# Fitting an antibody to a charged face of Elongin-B

This site on Elongin-B posed a mixed chemical problem. Aspartates and glutamates lay among arginines and lysines, interrupted by exposed aromatic and aliphatic side chains. A binder had to cover the nonpolar patches while compensating the charged groups for any water it displaced.

Target sequence: MTQSYQDVFLMIRRHKTTIFTDAKESSTVFELKRIVEGILKRPPDEQRLYKDKQLLDEDGKTLGECGFTSQTARPQAPATVVLDLYS

Starting antibody Fv: VH: EVQLQQSGGELAKPGASVKMSCKSSGYTFTYYRMHWAKQAAGAGLEWIGYINPRNGAAAYNAAFKGKATLAADKSSSTAYMAAAALTSEDSAVYYCARLSMSRMKYWGQGTTLTVSS VL: DVLMTQAPLTLPVSLGDQASISCRSSQAVEDMFGISFLEWYLQKPGQSPALLIYKASNRHSGVPDRFSGSGSGTDFTLKISRVEAEDLGVYYCFQNLNEIHTFGGGTKLEIK

Predicted starting complex, target first:
């Protein structure tokens, strides 16, 4: 059985805004913040990302290490990431 | 691997101006705010403010508005703090620091400013 | 700006003592989920400050378990269960909830 990286599908929520995106289980929290930056034009250092009310405070940690899996973060049932922005 | 290298100590007369530098390496300079703090002899740390190197936006502690000016040069990955109209109360060690919301904190070695009375 | 008040300003101890340092903020430093954006730093003599505690109660990597942080809202405490010589220095609380950040006034841990 070959090792593979799986896609995770995410719903990023801030107030009334919802962003749907995909990433890899091997993508880092920082790389996810860069995706958000491309969409909302806010740098990673102004972003707080939360999973299950817990701050994702390790930028180098992979999404898989944060508990996002292809089994639980599916296209029809994406995992929720809450976003908070400074300023 | 992340390093913040600050400029050398400064000796100034009252009324002069100073500009000190903080050169970063080991990370992408424009991704993180650069913070500055002051520590006078026998006193505690005071947060001065930060600058966002990407766009030059800055925020200041109210006590330092009008005293300190923060700047960044993307081409040299260098942040600057300037102060004018120096008095003996400005004598301190000044630190630059990457104090992002993440747990990864990095501090410069400090620049000592001495304003002779 | 959020005012951060530490007590005591000087804490004389003997090695092996327990130590307790308080930090109070003029307004809550919690986010929408109740997470406290409160950090503790130690500055040893001749050194730059070093992070000890983040989010009020989480030890930074490499920080011994004799250090513990607690508190929420506006009242926070750092405890050291058995003070060692390497623990001497000045302790600062620091809030970073919003755009303007604030250090506490510091607590100097020193030998009696």
């Amino acid at each position: 059985m070959t090792q593979s990286y799986q896609d995770v599908f995410l719903m990023i929520r801030r107030h009334k805004t919802t962003i749907f995106t995909d990433a890899k289980e091997s993508s880092t929290v920082f790389e996810l913040k860069r995706i958000v930056e491309g969409i909302l034009k806010r740098p990673p250092d102004e972003q707080r990302l939360y999973k299950d009310k817990q701050l994702l405070d390790e930028d180098g940690k992979t999404l898989g290490e944060c508990g996002f899996t292809s089994q639980t973060a599916r296209p029809q049932a994406p995992a929720t990431v809450v976003l908070d922005l400074y300023s | 691997e992340v390093q913040l290298q600050q400029s050398g100590g400064e000796l100034a007369k009252p009324g002069a101006s100073v500009k000190m530098s903080c050169k970063s390496s080991g990370y992408t300079f424009t991704y993180y705010r650069m913070h500055w703090a002051k520590q006078a002899a026998g006193a505690g740390l005071e947060w001065i403010g930060y600058i966002n190197p990407r766009n030059g936006a800055a925020a200041y502690n109210a006590a330092f508005k009008g005293k300190a000016t923060l700047a960044a040069d993307k081409s040299s990955s260098t942040a600057y703090m300037a102060a004018a109209a120096l008095t003996s109360e400005d004598s301190a060690v000044y630190y630059c620091a990457r104090l992002s919301m993440s747990r990864m904190k990095y501090w410069g070695q400090g620049t000592t400013l001495t304003v002779s009375s | 700006d959020v005012l951060m008040t530490q007590a005591p300003l000087t804490l004389p101890v003997s090695l092996g003592d327990q130590a307790s340092i308080s930090c109070r903020s003029s307004q809550a430093v919690e986010d929408m989920f109740g997470i406290s954006f409160l950090e503790w730093y130690l500055q040893k003599p001749g050194q730059s400050p070093a992070l000890l505690i983040y989010k009020a109660s989480n030890r930074h990597s490499g920080v011994p378990d004799r250090f513990s942080g607690s508190g929420s809202g506006t009242d926070f405490t750092l405890k050291i269960s058995r003070v060692e010589a390497e623990d001497l220095g000045v302790y600062y609380c620091f809030q970073n909830l919003n755009e303007i950040h604030t250090f506490g006034g510091g607590t100097k841990l020193e030998i009696k």

All structures and binding outcomes here were computed predictions, not measurements. HC and LC mark the antibody's heavy and light chains, and residues without either prefix belong to the target. Numbering is sequential along each chain. Each round was built on and compared with the best design so far, called the parent.

## Round 1: LC N98→P

LC N98→P left the modelled interface about as good as before. In CDR-L3, the asparagine had only grazed target Y86, whereas proline rested against it. Neighboring LC L97, however, lost its backbone hydrogen bond to R48. Gain and loss may have cancelled, and the starting design remained the parent.

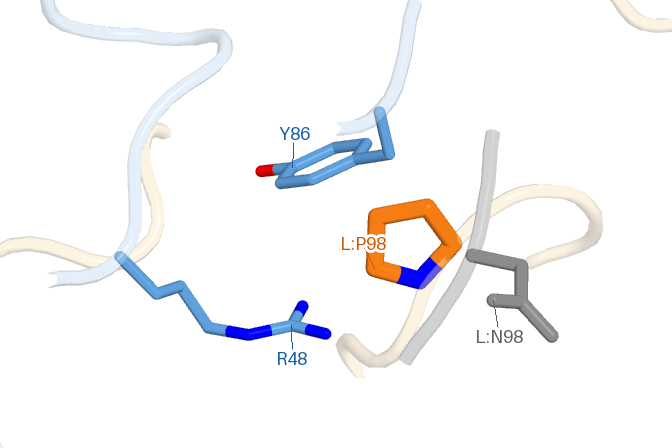
LC N98→P is shown with the old side chain in gray, the new one in orange, and target R48 and Y86 in blue. In every panel, a dashed line is a polar contact in that particular model; the description keeps to bonds found in a majority of the models.

## Round 2: HC Y31→D

The predicted effect of HC Y31→D was positive. This CDR-H1 tyrosine had lain against F30 and R34 on a target helix, hydrogen bonding to the arginine. Aspartate kept the F30 contact and formed a salt bridge with R34, while HC Y32 also settled against F30. The charge pairing apparently outweighed any repulsion from nearby E37, and the mutation was carried forward.

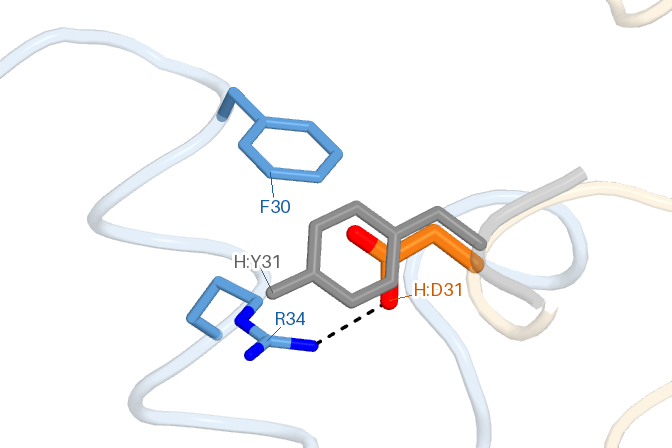
HC Y31→D is shown beside target F30 and R34.

## Round 3: HC L99→F + HC S102→H

HC L99→F + HC S102→H was computed to be roughly neutral. In CDR-H3, the leucine had lacked a steady partner and the serine had only brushed D57 and D59. Phenylalanine reached D45 and Y86, while histidine lay against R48, L55 and D57 and hydrogen bonded to Y86.

Alongside them, HC R103 stopped packing against E58, and HC M101 came up against E58 and D59. A nonpolar methionine beside carboxylates may have offset the gains. The parent was retained.

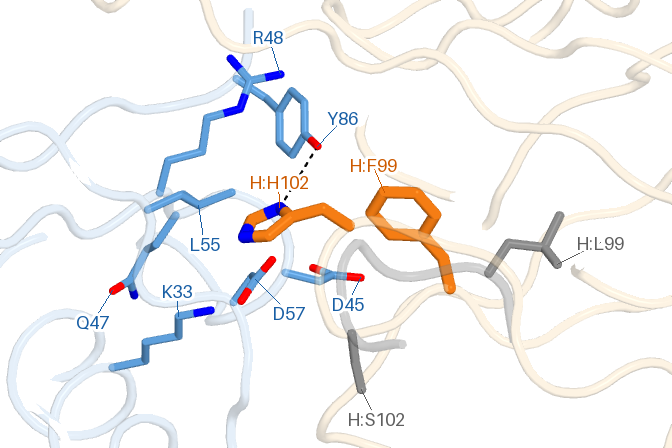
HC L99→F + HC S102→H is shown among target D45, R48, L55, D57 and Y86, with the old binder superimposed on the new pose.

## Round 4: HC L99→F + HC M101→S + HC S102→H

With HC L99→F + HC M101→S + HC S102→H, the modelled interface improved greatly. The parent's methionine had only skimmed D45 and R48, but the serine replacing it hydrogen bonded to the backbone of D59. Histidine again met R48, L55 and D57, now with a hydrogen bond to K33, while phenylalanine made only glancing contact with D45 and Y86. HC R103 traded its packing against E58 for a hydrogen bond to the D57 backbone, and HC K105 gained a salt bridge to E58.

Only HC M101→S separated this design from round 3, so it made the difference in this background. A small hydroxyl side chain probably suited the acidic loop better than methionine did. All three mutations entered the parent.

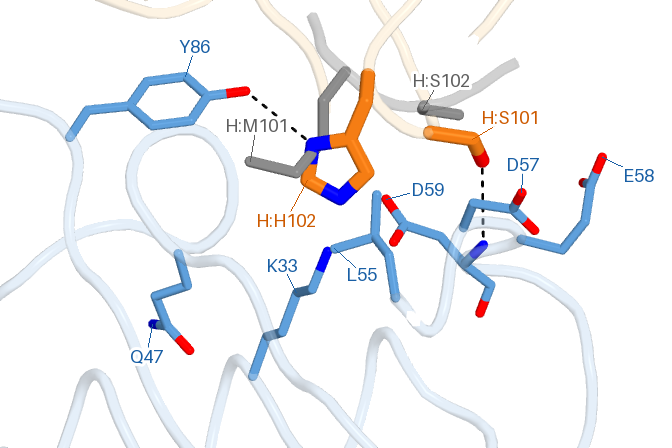
HC M101→S + HC S102→H is shown with target K33, L55, D57, E58 and D59.

## Round 5: HC Y32→I + LC I35→M

HC Y32→I + LC I35→M was expected to hurt binding. The CDR-H1 tyrosine had leaned on F30, whereas isoleucine scarcely reached F30 or D45. In CDR-L1, LC I35 had covered Y50 and L55, but methionine found no lasting contact. Either loss of nonpolar packing could have been responsible, and neither mutation was kept.

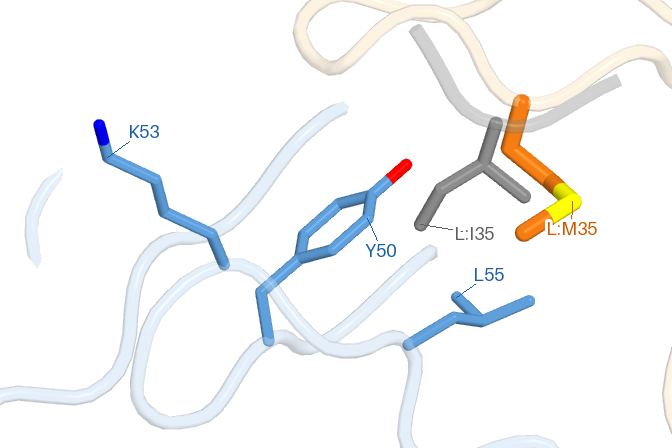
LC I35→M is shown near target Y50, K53 and L55.

## Round 6: HC R103→L + LC F33→W + LC L97→I

The combination HC R103→L + LC F33→W + LC L97→I was computed to be strongly unfavorable and was dropped. Leucine could replace neither the arginine's salt bridge to E58 nor its hydrogen bond to the D57 backbone. The links from HC H102 to K33 and from HC K105 to E58 vanished too.

Tryptophan kept the phenylalanine's contacts with Y50 and K53 but missed V82, and isoleucine preserved the backbone bond to R48. New hydrogen bonds elsewhere, to D59 and Y86, did not compensate. Lost charge pairing at the acidic loop was a plausible cause, though it was not isolated.

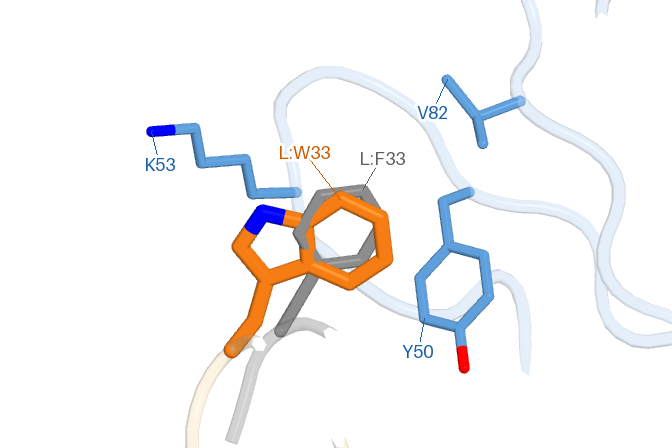
LC F33→W is shown with target Y50, K53 and V82.

## Round 7: HC D31→L + LC Y54→H

The modelled interface deteriorated sharply with HC D31→L + LC Y54→H, so the parent stood. Leucine lay against F30 and R34 but gave up the aspartate's salt bridge. In the LC framework, tyrosine had been at the fringe of D57, and histidine was similarly marginal at D57 and E58. The contacts therefore pointed to the missing carboxylate, without clearing the histidine.

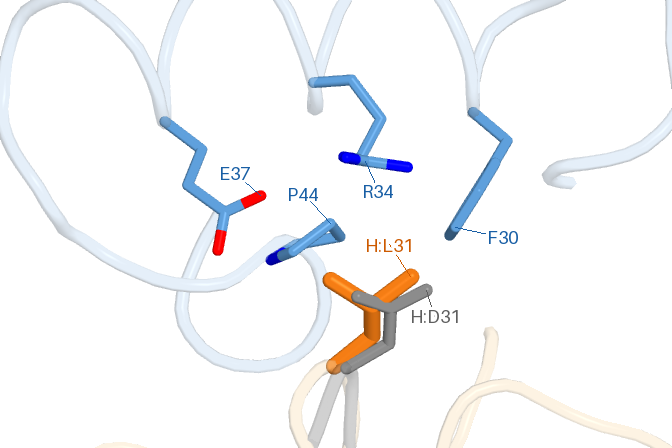
HC D31→L is shown near target F30, R34, E37 and P44, with the old binder superimposed on the new pose.

## Round 8: HC S100→G + LC F37→H

HC S100→G + LC F37→H was expected to help, and both mutations were carried forward. The CDR-L1 phenylalanine had packed against R48 and L55. Histidine let go of L55 but stayed on R48 and added a hydrogen bond, which a ring nitrogen can accept from arginine. LC M32 also gained contact with Y50.

In CDR-H3, serine had made no persistent contact, and glycine merely brushed D45 and D59, though it may have eased the loop's fit. The benefit could not be assigned to either mutation alone.

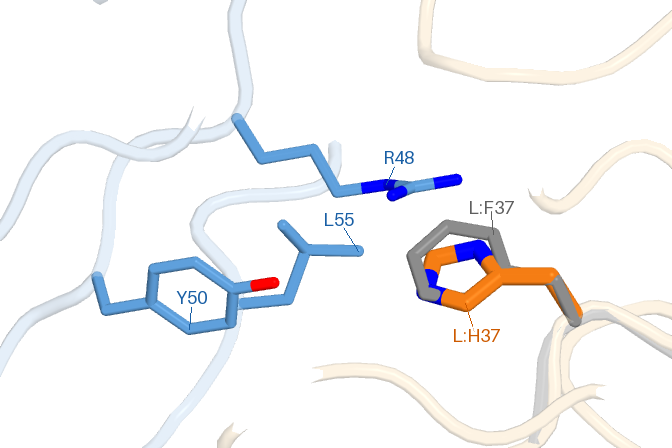
LC F37→H is shown beside target R48, Y50 and L55.

## Round 9: LC M32→R + LC N98→G

LC M32→R + LC N98→G had little predicted effect and was not adopted. The CDR-L1 methionine had spanned Y50, V82 and D84 on the target's strands, and arginine exchanged that packing for a salt bridge to D84. Glycine lost the asparagine's hydrogen bond to S87 and only grazed Y86. The new charge pair may have roughly repaid these losses.

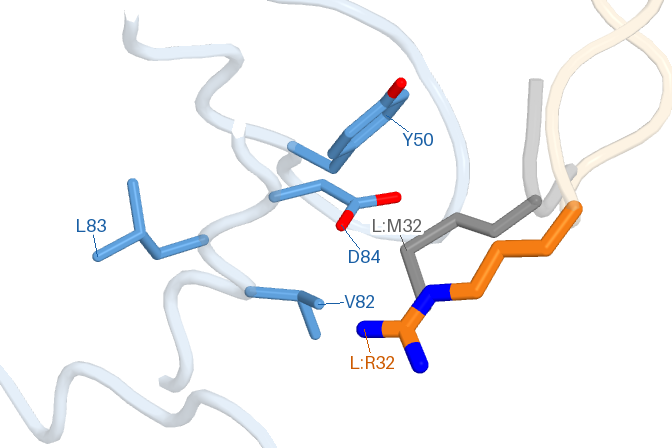
LC M32→R is shown with target Y50, V82, L83 and D84.

## Round 10: HC R33→K + HC N52→I + LC Y54→R

For HC R33→K + HC N52→I + LC Y54→R, the predicted effect was strongly negative. Lysine in CDR-H1 kept the arginine's packing and backbone hydrogen bond with D45 but lost its salt bridge to E46. Isoleucine in CDR-H2 stayed peripheral, brushing E46 where asparagine had brushed P43. Elsewhere, HC R54 slipped off R34, HC F99 left D45, and HC S101 lost its backbone bond to D59.

The new LC arginine did form salt bridges with D57 and E58, so added charge pairs were no guarantee of a better prediction. The parent was unchanged.

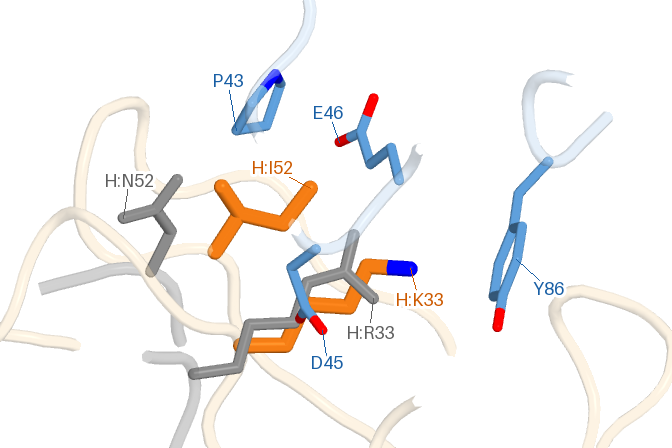
HC R33→K + HC N52→I is shown near target P43, D45, E46 and Y86.

## Round 11: HC D31→F

On its own, HC D31→F was computed to be highly unfavorable and was discarded. The ring covered F30 and R34 without replacing the salt bridge, and hydrogen bonds were lost from HC S101 to D59, LC H37 to R48 and LC N98 to S87. Tyrosine, leucine and phenylalanine had each packed here in designs that fared worse than their aspartate counterparts, suggesting that R34 needed a countercharge more than cover.

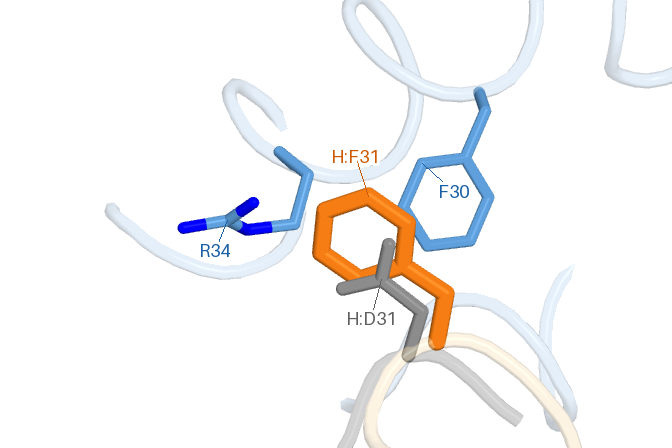
HC D31→F is shown beside target F30 and R34.

## Round 12: LC L97→F + LC N98→G

With LC L97→F + LC N98→G, the modelled interface deteriorated, and the parent stayed. Phenylalanine kept the leucine's backbone bond to R48 but added no packing. Glycine lost the hydrogen bond to S87, and LC M32 withdrew from Y50 and V82. The same glycine had been tolerated in round 9, which cast suspicion on the bulky ring, although its partner mutation there was different.

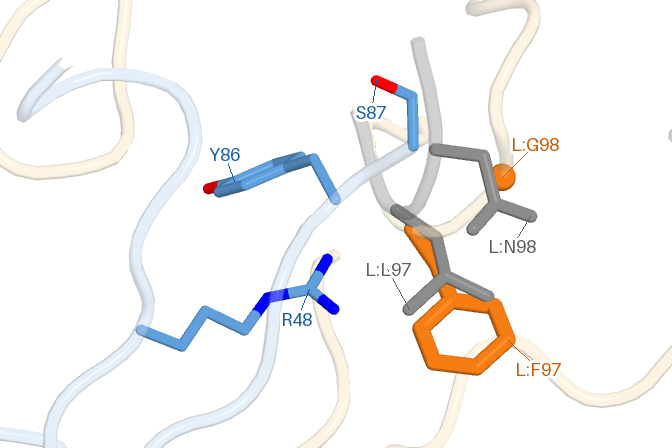
LC L97→F + LC N98→G is shown with target R48, Y86 and S87.

## Round 13: HC R33→Y + HC N52→S

HC R33→Y + HC N52→S was expected neither to help nor to hurt, and was not kept. Tyrosine preserved the backbone bond to D45, lay across P43, D45 and E46, and replaced the E46 salt bridge with a hydrogen bond. Serine lost the asparagine's faint contact with P43. Gains elsewhere at E37, Y86 and S87 may have balanced the loss of hydrogen bonds from LC H37 and LC N96 to R48.

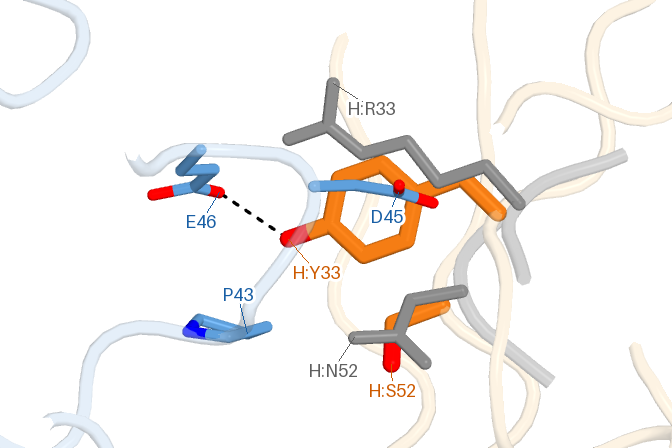
HC R33→Y + HC N52→S is shown near target P43, D45 and E46.

## Round 14: HC N52→R + LC M32→R + LC H37→F

The predicted effect of HC N52→R + LC M32→R + LC H37→F was negative, leaving the parent in place. Unlike the peripheral asparagine, the CDR-H2 arginine packed against P43 and E46 and formed salt bridges with D45 and E46. LC R32 again swapped packing for a bridge to D84, and the restored phenylalanine regained L55 but lost the hydrogen bond to R48.

The HC contacts with R34, D45 and D59 that had disappeared in round 10 went again. Both rounds put a larger residue in place of HC N52, which may have disturbed the fit, but no single cause was isolated.

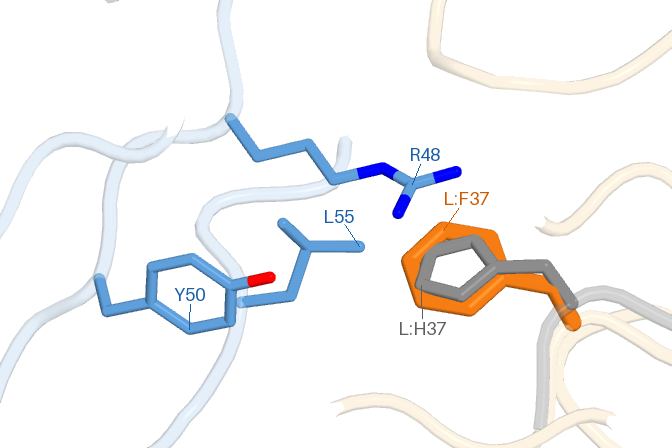
LC H37→F is shown beside target R48, Y50 and L55.

## Round 15: LC F33→Y

LC F33→Y made no appreciable difference to predicted binding. Both rings lay against Y50, K53 and V82, and the added hydroxyl found no hydrogen bond partner on the target. The shared ring apparently did the work, and phenylalanine was retained.

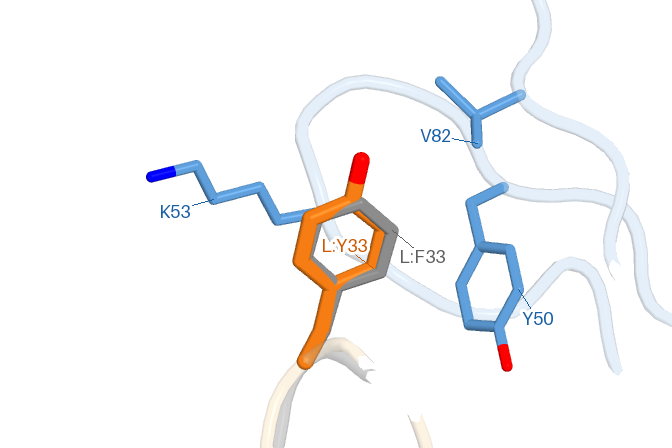
LC F33→Y is shown with target Y50, K53 and V82.

## Round 16: HC K105→R + LC L97→I

The modelled interface held level with HC K105→R + LC L97→I, and the parent was kept. Arginine maintained the lysine's salt bridge to E58, and isoleucine maintained the leucine's backbone bond to R48. New contacts with Q54 and S87 may have offset the loss of LC M32 packing against Y50 and of the LC H37 hydrogen bond to R48.

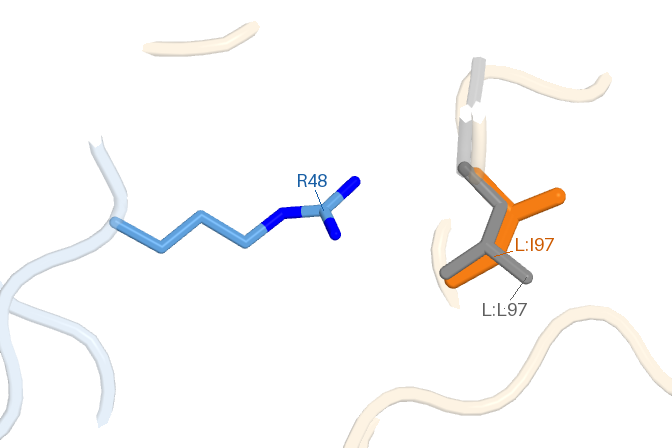
LC L97→I is shown next to target R48.

## The resulting design and what the target favored

The best design was that of round 8, with predicted binding far better than at the start. It carried HC Y31→D + HC L99→F + HC S100→G + HC M101→S + HC S102→H + LC F37→H.

Final sequence: VH: EVQLQQSGGELAKPGASVKMSCKSSGYTFTDYRMHWAKQAAGAGLEWIGYINPRNGAAAYNAAFKGKATLAADKSSSTAYMAAAALTSEDSAVYYCARFGSHRMKYWGQGTTLTVSS VL: DVLMTQAPLTLPVSLGDQASISCRSSQAVEDMFGISHLEWYLQKPGQSPALLIYKASNRHSGVPDRFSGSGSGTDFTLKISRVEAEDLGVYYCFQNLNEIHTFGGGTKLEIK

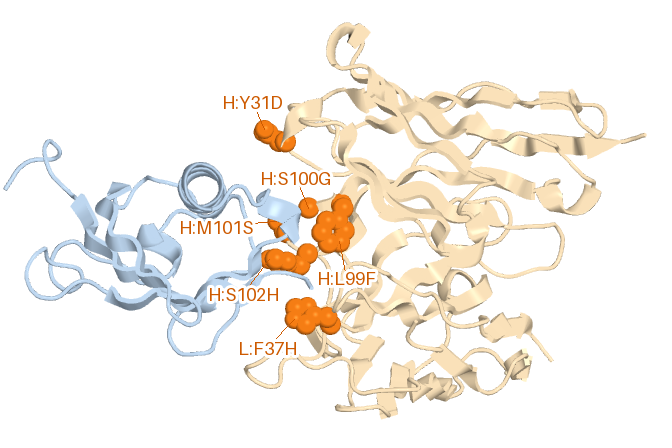
The whole final complex is shown with the target in pale blue, the binder in pale orange and the side chains that differ from the start as orange spheres.

On the heavy chain, the predictions favored well-placed charges and hydrogen bonds. The clearest preferences were for a carboxylate at HC 31 facing R34 and, alongside HC F99 and HC H102, a small polar residue at HC 101 beside D59. Histidine at HC 102 reached K33, R48 and L55, while positive side chains at HC 103 and HC 105 paired with E58. Designs with arginine or tyrosine at HC 33, both engaging E46, fared about equally.

On the light chain, they favored nonpolar cover around Y50, from methionine at LC 32, phenylalanine or tyrosine at LC 33 and isoleucine at LC 35, although arginine was tolerated at LC 32 in one pairing. Histidine at LC 37 and the backbone of LC N96 and LC L97 supplied hydrogen bonds to R48.

The predictions argued most directly against a hydrophobic residue at HC 31. Combined mutations gave less certain warnings against leucine at HC 103, lysine at HC 33, more bulk at HC 52 or LC 97, and giving up the packing of HC Y32 and LC I35. Extra salt bridges brought no predicted advantage in designs that surrendered established contacts across the rest of the site.